Mutations at the interface of a minibinder for HypA

The target is the hydrogenase nickel incorporation protein HypA from the Cyanobacteriota/Melainabacteria group, and the sequence used may be one domain of it. The binding site covers two helices and the loops beside them, and the binder is a three-helix minibinder of 69 residues.

Target sequence: MHGLKLVADVLREVLARCEGRRVEAVRLKVGENCHARPHDIEYLFREAARGTKAEAARLEIDSTSGEELVLESIRVE

Starting binder: MSRRERGQYYRAQILIDAIRDYLLAAGDEAAEEIADRLERRVDRARSPEERERVLEELVGALRRVVRRQ

The two are predicted to dock like this:
Amino acid sequence: MHGLKLVADVLREVLARCEGRRVEAVRLKVGENCHARPHDIEYLFREAARGTKAEAARLEIDSTSGEELVLESIRVE
Amino acid sequence: MSRRERGQYYRAQILIDAIRDYLLAAGDEAAEEIADRLERRVDRARSPEERERVLEELVGALRRVVRRQ
């Protein structure tokens, strides 16, 4: 199956790392062969994050080799 | 079909697939039945306005599934 289920794992990890602070930015690496397209990932993340500390976070997506979606870093206030 | 309506069906597909995937990962045996039911709700919408309300319900369902795990 495609990488769409990984958005939930990413969000869960973001919320764990932020320790209750507001998240300003989330940086993801998305594999060039990842079946989930960047704009689908952005849509799902934005919708799933509403009402959380990550709701207003800027999502920064970098291309990489491979098939995976990886949480690279977050920035909190 | 209008561009607005095509976009609505595309968003519905993404949301329902994500809901199904999360339910399957959680071991929910009803995942496919739930996904089929949600697809039928989208198909039964009679206007773009009604379909947008269904999409909002799908977003709510996604949030509940993601956050309860």
């Amino acid at each position: 199956m495609h990488g769409l289920k990984l958005v939930a794992d990413v969000l869960r990890e973001v919320l764990a790392r932020c320790e209750g602070r507001r998240v300003e930015a989330v940086r993801l690496k998305v594999g060039e062969n990842c079946h989930a397209r960047p704009h689908d990932i952005e849509y799902l993340f934005r919708e799933a994050a509403r009402g959380t500390k990550a709701e207003a976070a800027r999502l920064e997506i970098d291309s990489t080799s491979g098939e995976e979606l990886v949480l690279e870093s977050i920035r909190v206030e | 079909m209008s561009r607005r309506e095509r976009g609505q069906y595309y968003r519905a597909q993404i949301l329902i697939d994500a809901i199904r995937d999360y339910l399957l990962a959680a071991g929910d045996e009803a995942a496919e039945e739930i996904a089929d039911r949600l697809e039928r709700r989208v198909d039964r919408a009679r206007s773009p306005e009604e379909r947008e309300r269904v999409l909002e319900e799908l977003v709510g369902a996604l949030r509940r599934v993601v956050r309860r795990q």

Target L4, A8, L44 and A48 give the site a nonpolar middle, with Y43 alongside. Around them lie target M1, H2 and K5 near the N-terminus, the polar group R37, H39 and D40, and the oppositely charged E47 and R50. The starting binder meets this surface with helices 1 and 3.

All structures and binding changes here are computed predictions, with nothing measured in the lab. Each design is compared with the parent sequence, meaning the best design up to that point.

R63Y is predicted to diminish binding. In the parent, R63 of binder helix 3 forms a salt bridge with target E47, hydrogen bonds to its backbone and rests against target A48 and R50. Tyrosine removes a positive charge from beside R50 but also gives up the salt bridge, which may matter more. The mutant cannot be placed reliably on the target and is dropped.

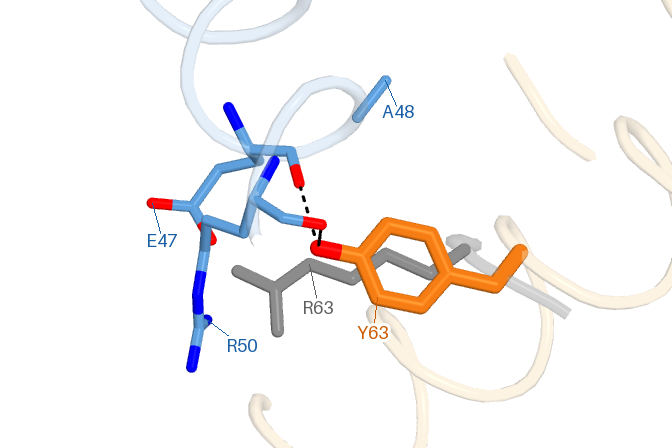
R63Y near target E47, A48 and R50, with the old side chain in gray, the new one in orange and target residues in blue. Dashes in these pictures mark polar contacts in a single prediction; the text counts only contacts that most of the models share.

Y10F/R11A/Y22L/R67Q comes out far behind in the prediction. In helix 1 of the parent, Y10 hydrogen bonds to target R37, H39 and D40, R11 lies against target Y43, and Y22 grazes target L4, K5 and A8. In helix 3, R67 hydrogen bonds to the backbone of target R50. Losing a hydroxyl and shortening three side chains could weaken several patches at once, but no dependable complex emerges to show which matters.

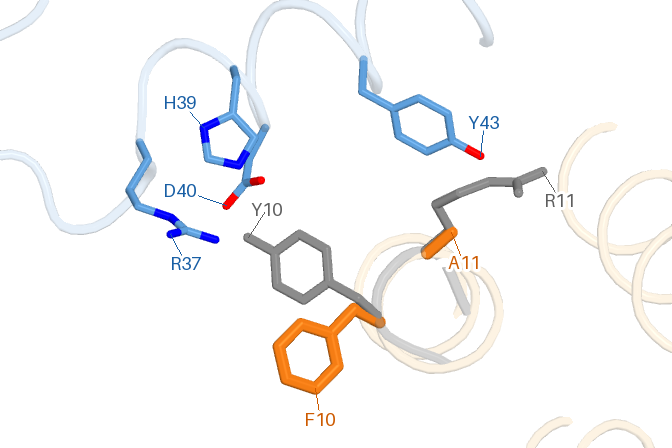
Y10F and R11A laid onto the parent pose, with target R37, H39, D40 and Y43.

Y10E/V66L is predicted to boost binding and becomes the parent sequence. Binder E10 gives up the tyrosine's hydrogen bonds and finds no lasting partner. In helix 3, V66 touched target A8 and made a backbone hydrogen bond to target R12, whereas L66 reaches target L4 and A48, and binder Q69 now bonds to R12. The longer leucine plausibly covers the nonpolar middle better, although the two mutations are not tested apart.

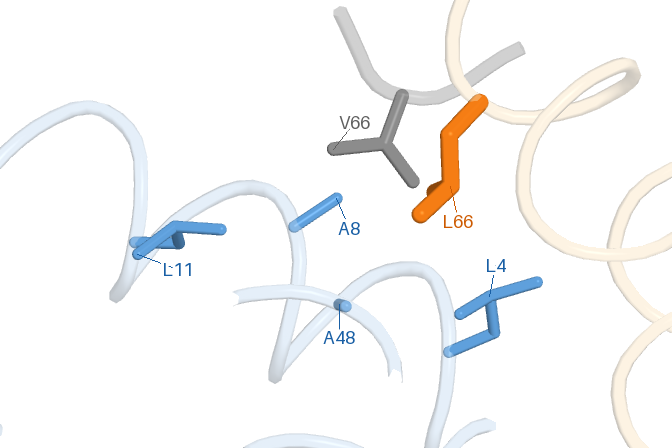
V66L among target L4, A8, L11 and A48.

For A18G/Y22F/D43A, the predicted effect is strongly positive, and all three mutations are carried forward. Binder A18 sat against target L4 and L44, while glycine only brushes L4. F22 keeps the tyrosine's contacts with target L4 and K5. Binder position 43, in helix 2, has no steady contact before or after, and the bond from Q69 to target R12 disappears. These contacts do not explain so large a gain. Removing a methyl and a hydroxyl may let helix 1 settle more comfortably, but that is conjecture.

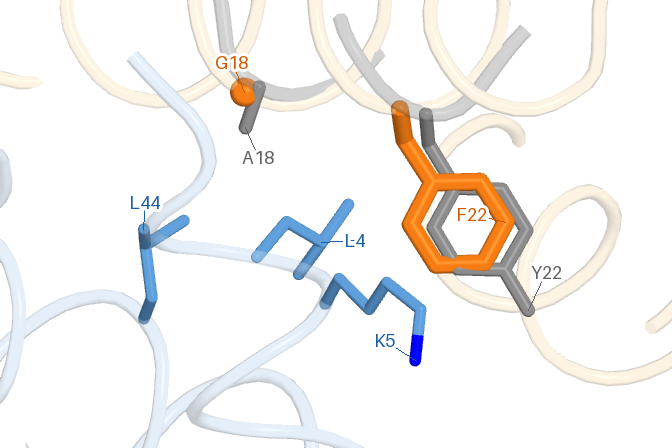
Y22F and A18G beside target L4, K5 and L44.

A25E is predicted to destabilize the complex greatly and is not kept. Binder A25, in helix 1, makes only glancing contact with target H2. Glutamate brings length and a charge that is costly to take out of water, though it can also bond to histidine. With no trustworthy placement of the mutant, the cause stays open.

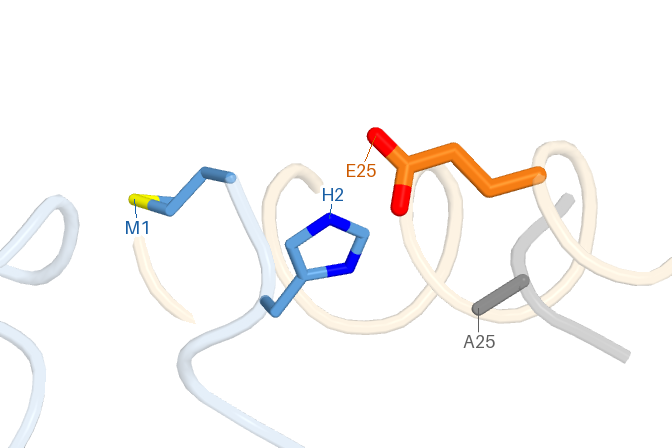
A25E overlaid on the parent pose near target M1 and H2.

R11Q falls far behind the parent sequence in the prediction. Binder R11 lies against target Y43, and arginine suits an aromatic ring because it offers a long aliphatic stem and a flat, positive tip. Glutamine is shorter and neutral. Its position is uncertain, but this single change suggests that arginine's reach or charge matters here.

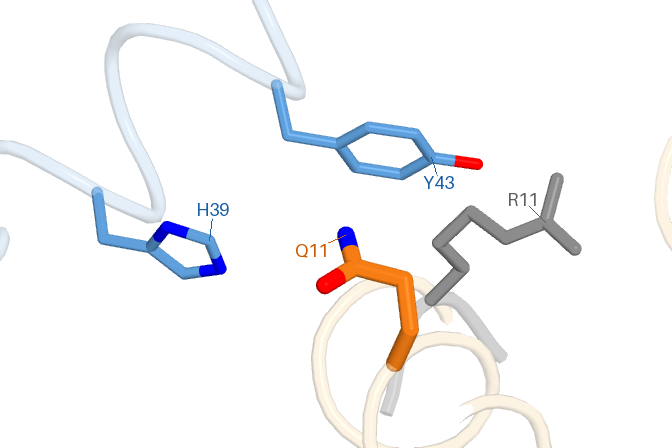
R11Q set onto the parent pose, with target H39 and Y43.

The predicted effect of A25E/R41M/G60A is strongly negative. Neither binder R41 in helix 2 nor G60 in helix 3 has a steady target partner, so the light touch of A25 on target H2 is the only contact directly altered. The bound arrangement is unresolved, and the added mutations do not offset the loss seen with A25E alone.

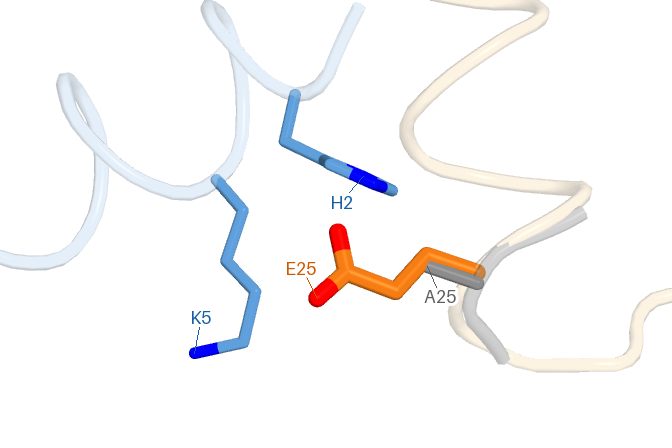
A25E superimposed on the parent pose beside target H2 and K5.

A25E/S47T/L58M is predicted to diminish binding sharply. Binder S47, in a loop, and L58, in helix 3, make no lasting contact with the target, and both replacements are conservative. Again no reliable complex forms in the prediction. A25E could account for this result, so it says little about the other two mutations.

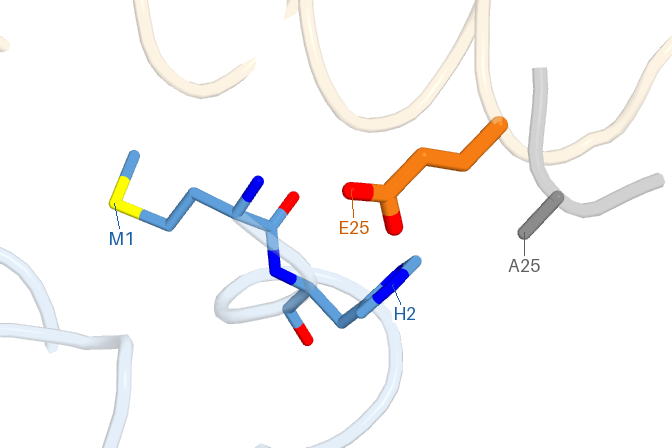
A25E from this design on the parent pose, with target M1 and H2.

With G18S, the complex is predicted to be much less stable. Binder G18 sits on the contact face of helix 1, just within reach of target L4. Serine adds bulk and a hydroxyl beside leucine side chains that cannot hydrogen bond to it. The mutant has no clear placement, but crowding or an unsatisfied polar group would be a reasonable explanation. Glycine stays.

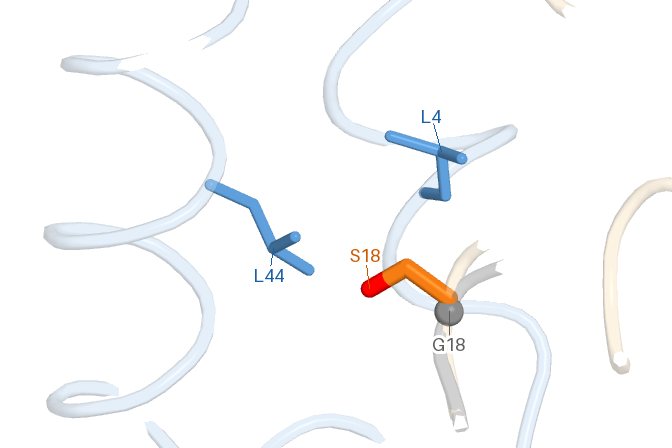
G18S laid over the parent pose near target L4 and L44.

E56Q has a large negative predicted effect. In the parent, E56 of binder helix 3 forms a salt bridge with target R50. Glutamine keeps nearly the same size and shape while removing the charge. Although the mutant cannot be positioned with confidence, such a close substitution points to the charge pair as an important part of the interface.

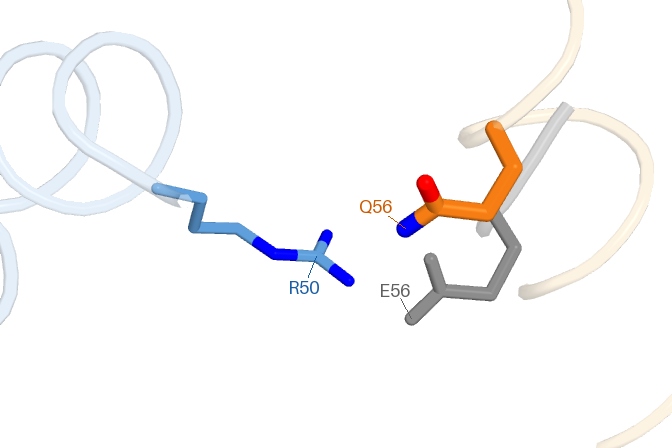
E56Q on the parent pose, next to target R50.

I19R/F22L/A25M/E56K comes out far behind in the prediction. The binder adopts a different pose, in which positions 19, 22 and 25 lose their contacts with target H2, L4 and K5. Binder K56 merely skims target Y43, where E56 had paired with target R50. The charge reversal is a likely contributor given E56Q, though losing the ring at 22 or adding a charge at 19 could also dislodge helix 1.

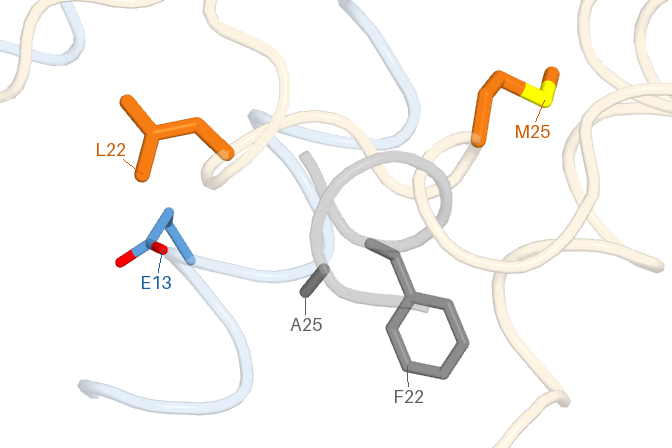
F22L and A25M near target E13, with the parent binder laid onto the new pose.

D17Y/R63W is predicted to destabilize the complex severely. Binder D17 has only slight contact with target M1, while R63 in this parent lies along target R50 and hydrogen bonds to its backbone. A rigid tryptophan probably cannot reproduce that flexible reach, which would agree with R63Y. The mutant's placement is uncertain, and D17Y may share the responsibility.

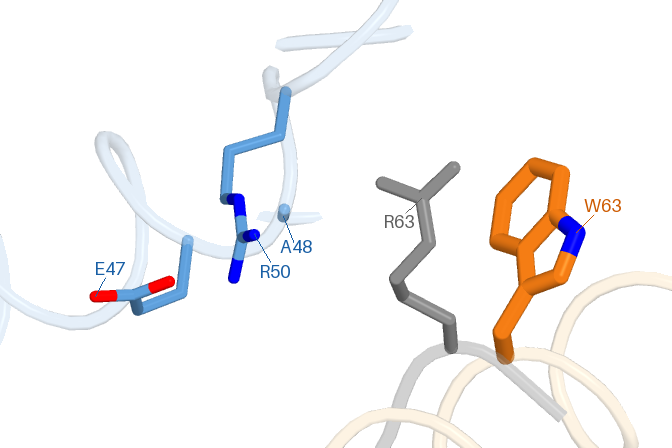
R63W overlaid on the parent pose, with target E47, A48 and R50.

For L15V/D17I, predicted binding drops steeply. Binder L15 rests against target Y43, and D17 lies at the margin by target M1. Valine shortens the reach toward the ring, and both new residues are beta-branched, a shape that helices accommodate less well than leucine. No dependable complex is available to separate lost contact from strain in helix 1.

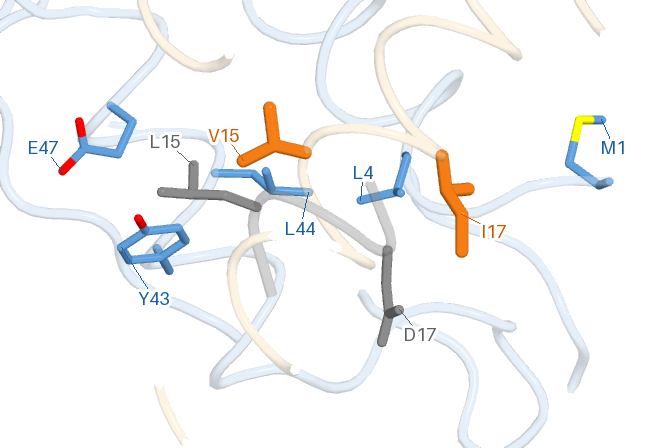
L15V and D17I with target M1, L4, Y43, L44 and E47.

R11H/I14V/D17W/F22Y is predicted to diminish binding greatly. All four mutations lie in binder helix 1, where R11 meets target Y43, I14 spans target D40, Y43 and L44, D17 brushes target M1, and F22 covers target L4 and K5. Replacing R11 is already costly in R11Q, and valine would trim a central contact. Those are plausible causes, but the new contacts are unresolved.

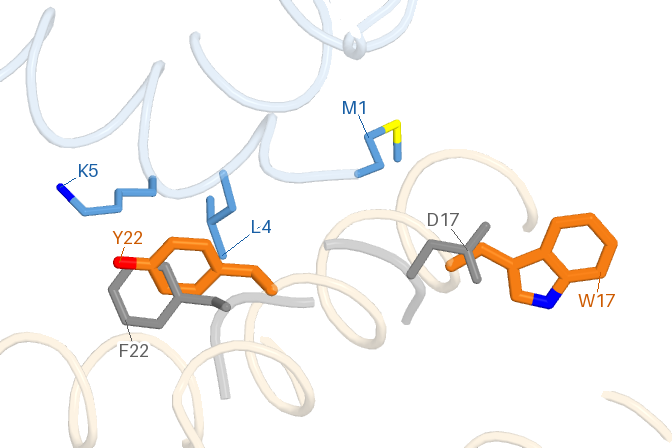
F22Y and D17W set onto the parent pose near target M1, L4 and K5.

The prediction puts V59I/L62G/R63V far behind the parent sequence. Along binder helix 3, V59 contacts target E47, L62 sits against target L4 and A48, and R63 bonds to the backbone of target R50. Glycine at 62 removes a side chain from the nonpolar middle, and valine at 63 has no side-chain donor. Either could explain the loss, though the mutant has no settled position to examine.

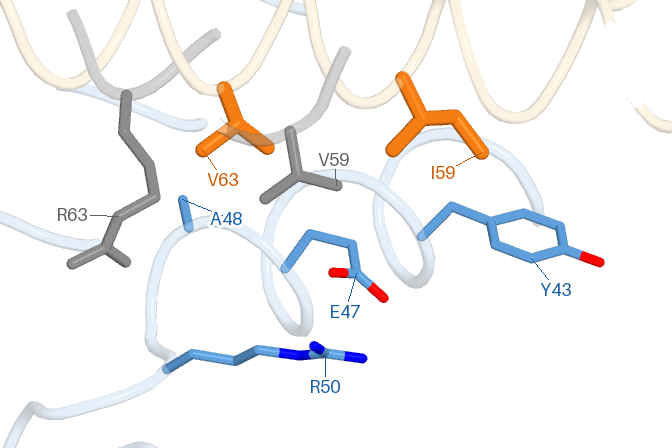
R63V and V59I beside target Y43, E47, A48 and R50.

R11E/L15K/I19A/D21H has a strongly negative predicted effect. Binder R11 and L15 both lean on target Y43, I19 grazes target L4, and D21 touches target M1 and hydrogen bonds to its backbone. Reversing one charge and introducing another around Y43 probably spoils that patch, while histidine may disturb the bond to M1. No reliable complex confirms either idea.

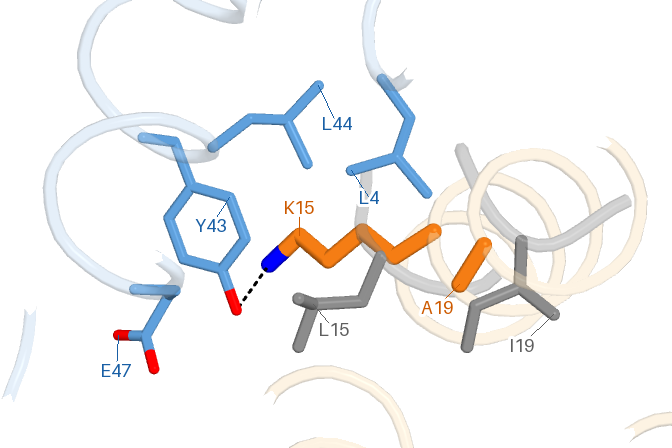
L15K and I19A with target L4, Y43, L44 and E47.

A25E/R41M/E50S/L55I comes out ahead in the prediction and becomes the parent sequence. Binder E25 now lies against target H2 and hydrogen bonds to it, and I55 in helix 3 gains a light contact with target Y43. Binder M41 and S50 have no steady partners. The new bond is chemically sensible, yet A25E falls far behind alone and in two other combinations, one including R41M. E50S or L55I may adjust the binder so that glutamate fits, but the contacts do not show how.

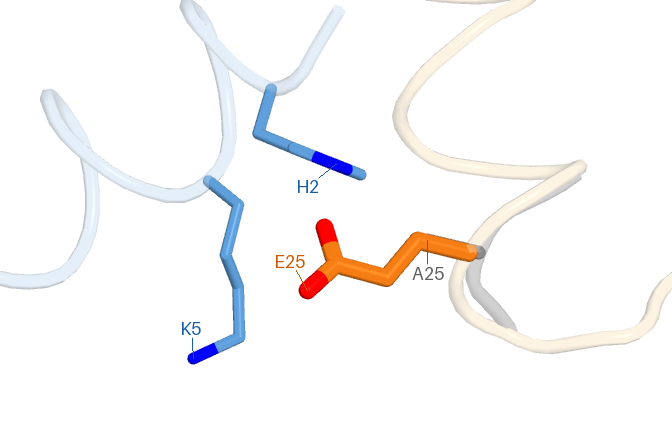
A25E beside target H2 and K5.

V59G is predicted to stabilize the complex and is carried forward. Binder V59 pressed against target E47, which glycine hardly reaches. Binder L15 now contacts E47, and R63 trades its bond to the backbone of target R50 for a salt bridge and a backbone hydrogen bond with E47. Removing the valine appears to make room for better partners around this charged residue, outweighing the usual cost of glycine in a helix.

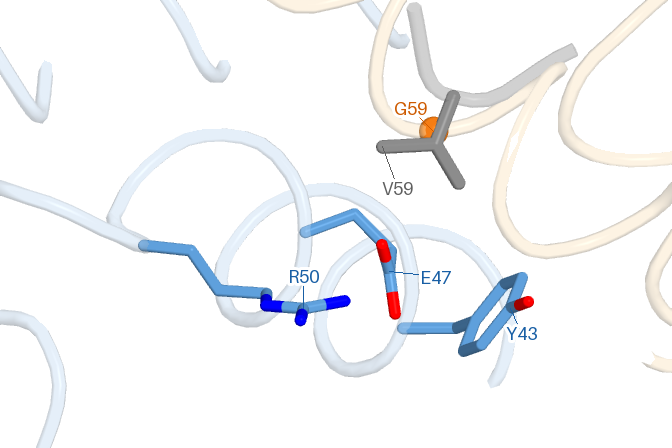
V59G near target Y43, E47 and R50.

G18I/D21E/F22L/L66R is predicted to diminish binding by a wide margin. Binder G18, F22 and L66 all border target L4, with L66 also covering target A8 and A48, while D21 touches target M1. Isoleucine adds bulk where even serine is poorly tolerated, leucine removes the ring at 22, and arginine brings charge to a nonpolar patch. The mutant cannot be placed reliably, and any of these changes could contribute.

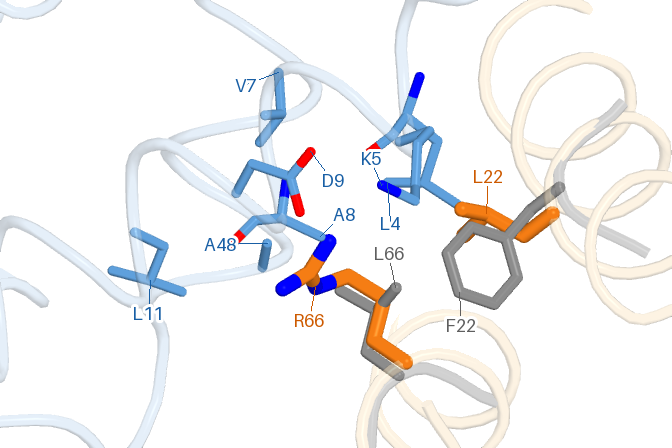
L66R and F22L on the parent pose, with target residues including L4, K5, A8 and A48.

The best design overall is the one produced by V59G, which carries Y10E/A18G/Y22F/A25E/R41M/D43A/E50S/L55I/V59G/V66L. It comes out far ahead of the starting binder in the prediction, and its interface is modelled with confidence.

Final binder: MSRRERGQYERAQILIDGIRDFLLEAGDEAAEEIADRLERMVARARSPESRERVIEELGGALRRVLRRQ

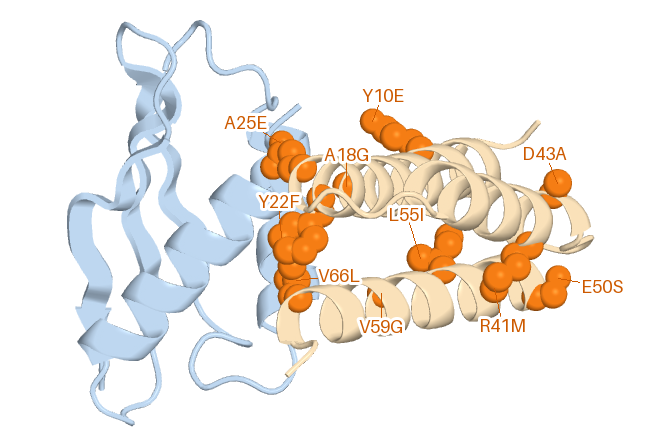
The whole final complex, with the target in pale blue, the binder in pale orange and side chains that differ from the start as orange spheres.

The predictions favor a binder that covers the middle of this site with nonpolar side chains from two helices. Binder I14 spans target D40, Y43 and L44, F22 lies over target L4 and K5, and L62 and L66 share target L4 and A48, with L66 extending to A8. Target Y43 is best served by a long, positive arginine at binder position 11 and a leucine at 15. Glycine is favored at 18 and 59, apparently because it leaves room for neighboring contacts.

Around the edge, the predictions favor an acid at binder position 56 for target R50 and an arginine at 63 for target E47, while binder R67 bonds to the backbone of target A48 and R50. At the target's N-terminus, binder D21 meets M1 and E25 bonds to H2, although that glutamate is favored only in the company of R41M/E50S/L55I. The starting hydrogen bonds of binder Y10 appear dispensable.

The clearest things to avoid, each predicted from a single mutation, are glutamine at binder position 11 or 56, serine at 18, tyrosine at 63 and glutamate at 25 on its own. Combined mutations argue less directly against shrinking I14, L15, F22 or L62, and against placing a charge at 15, 19 or 66.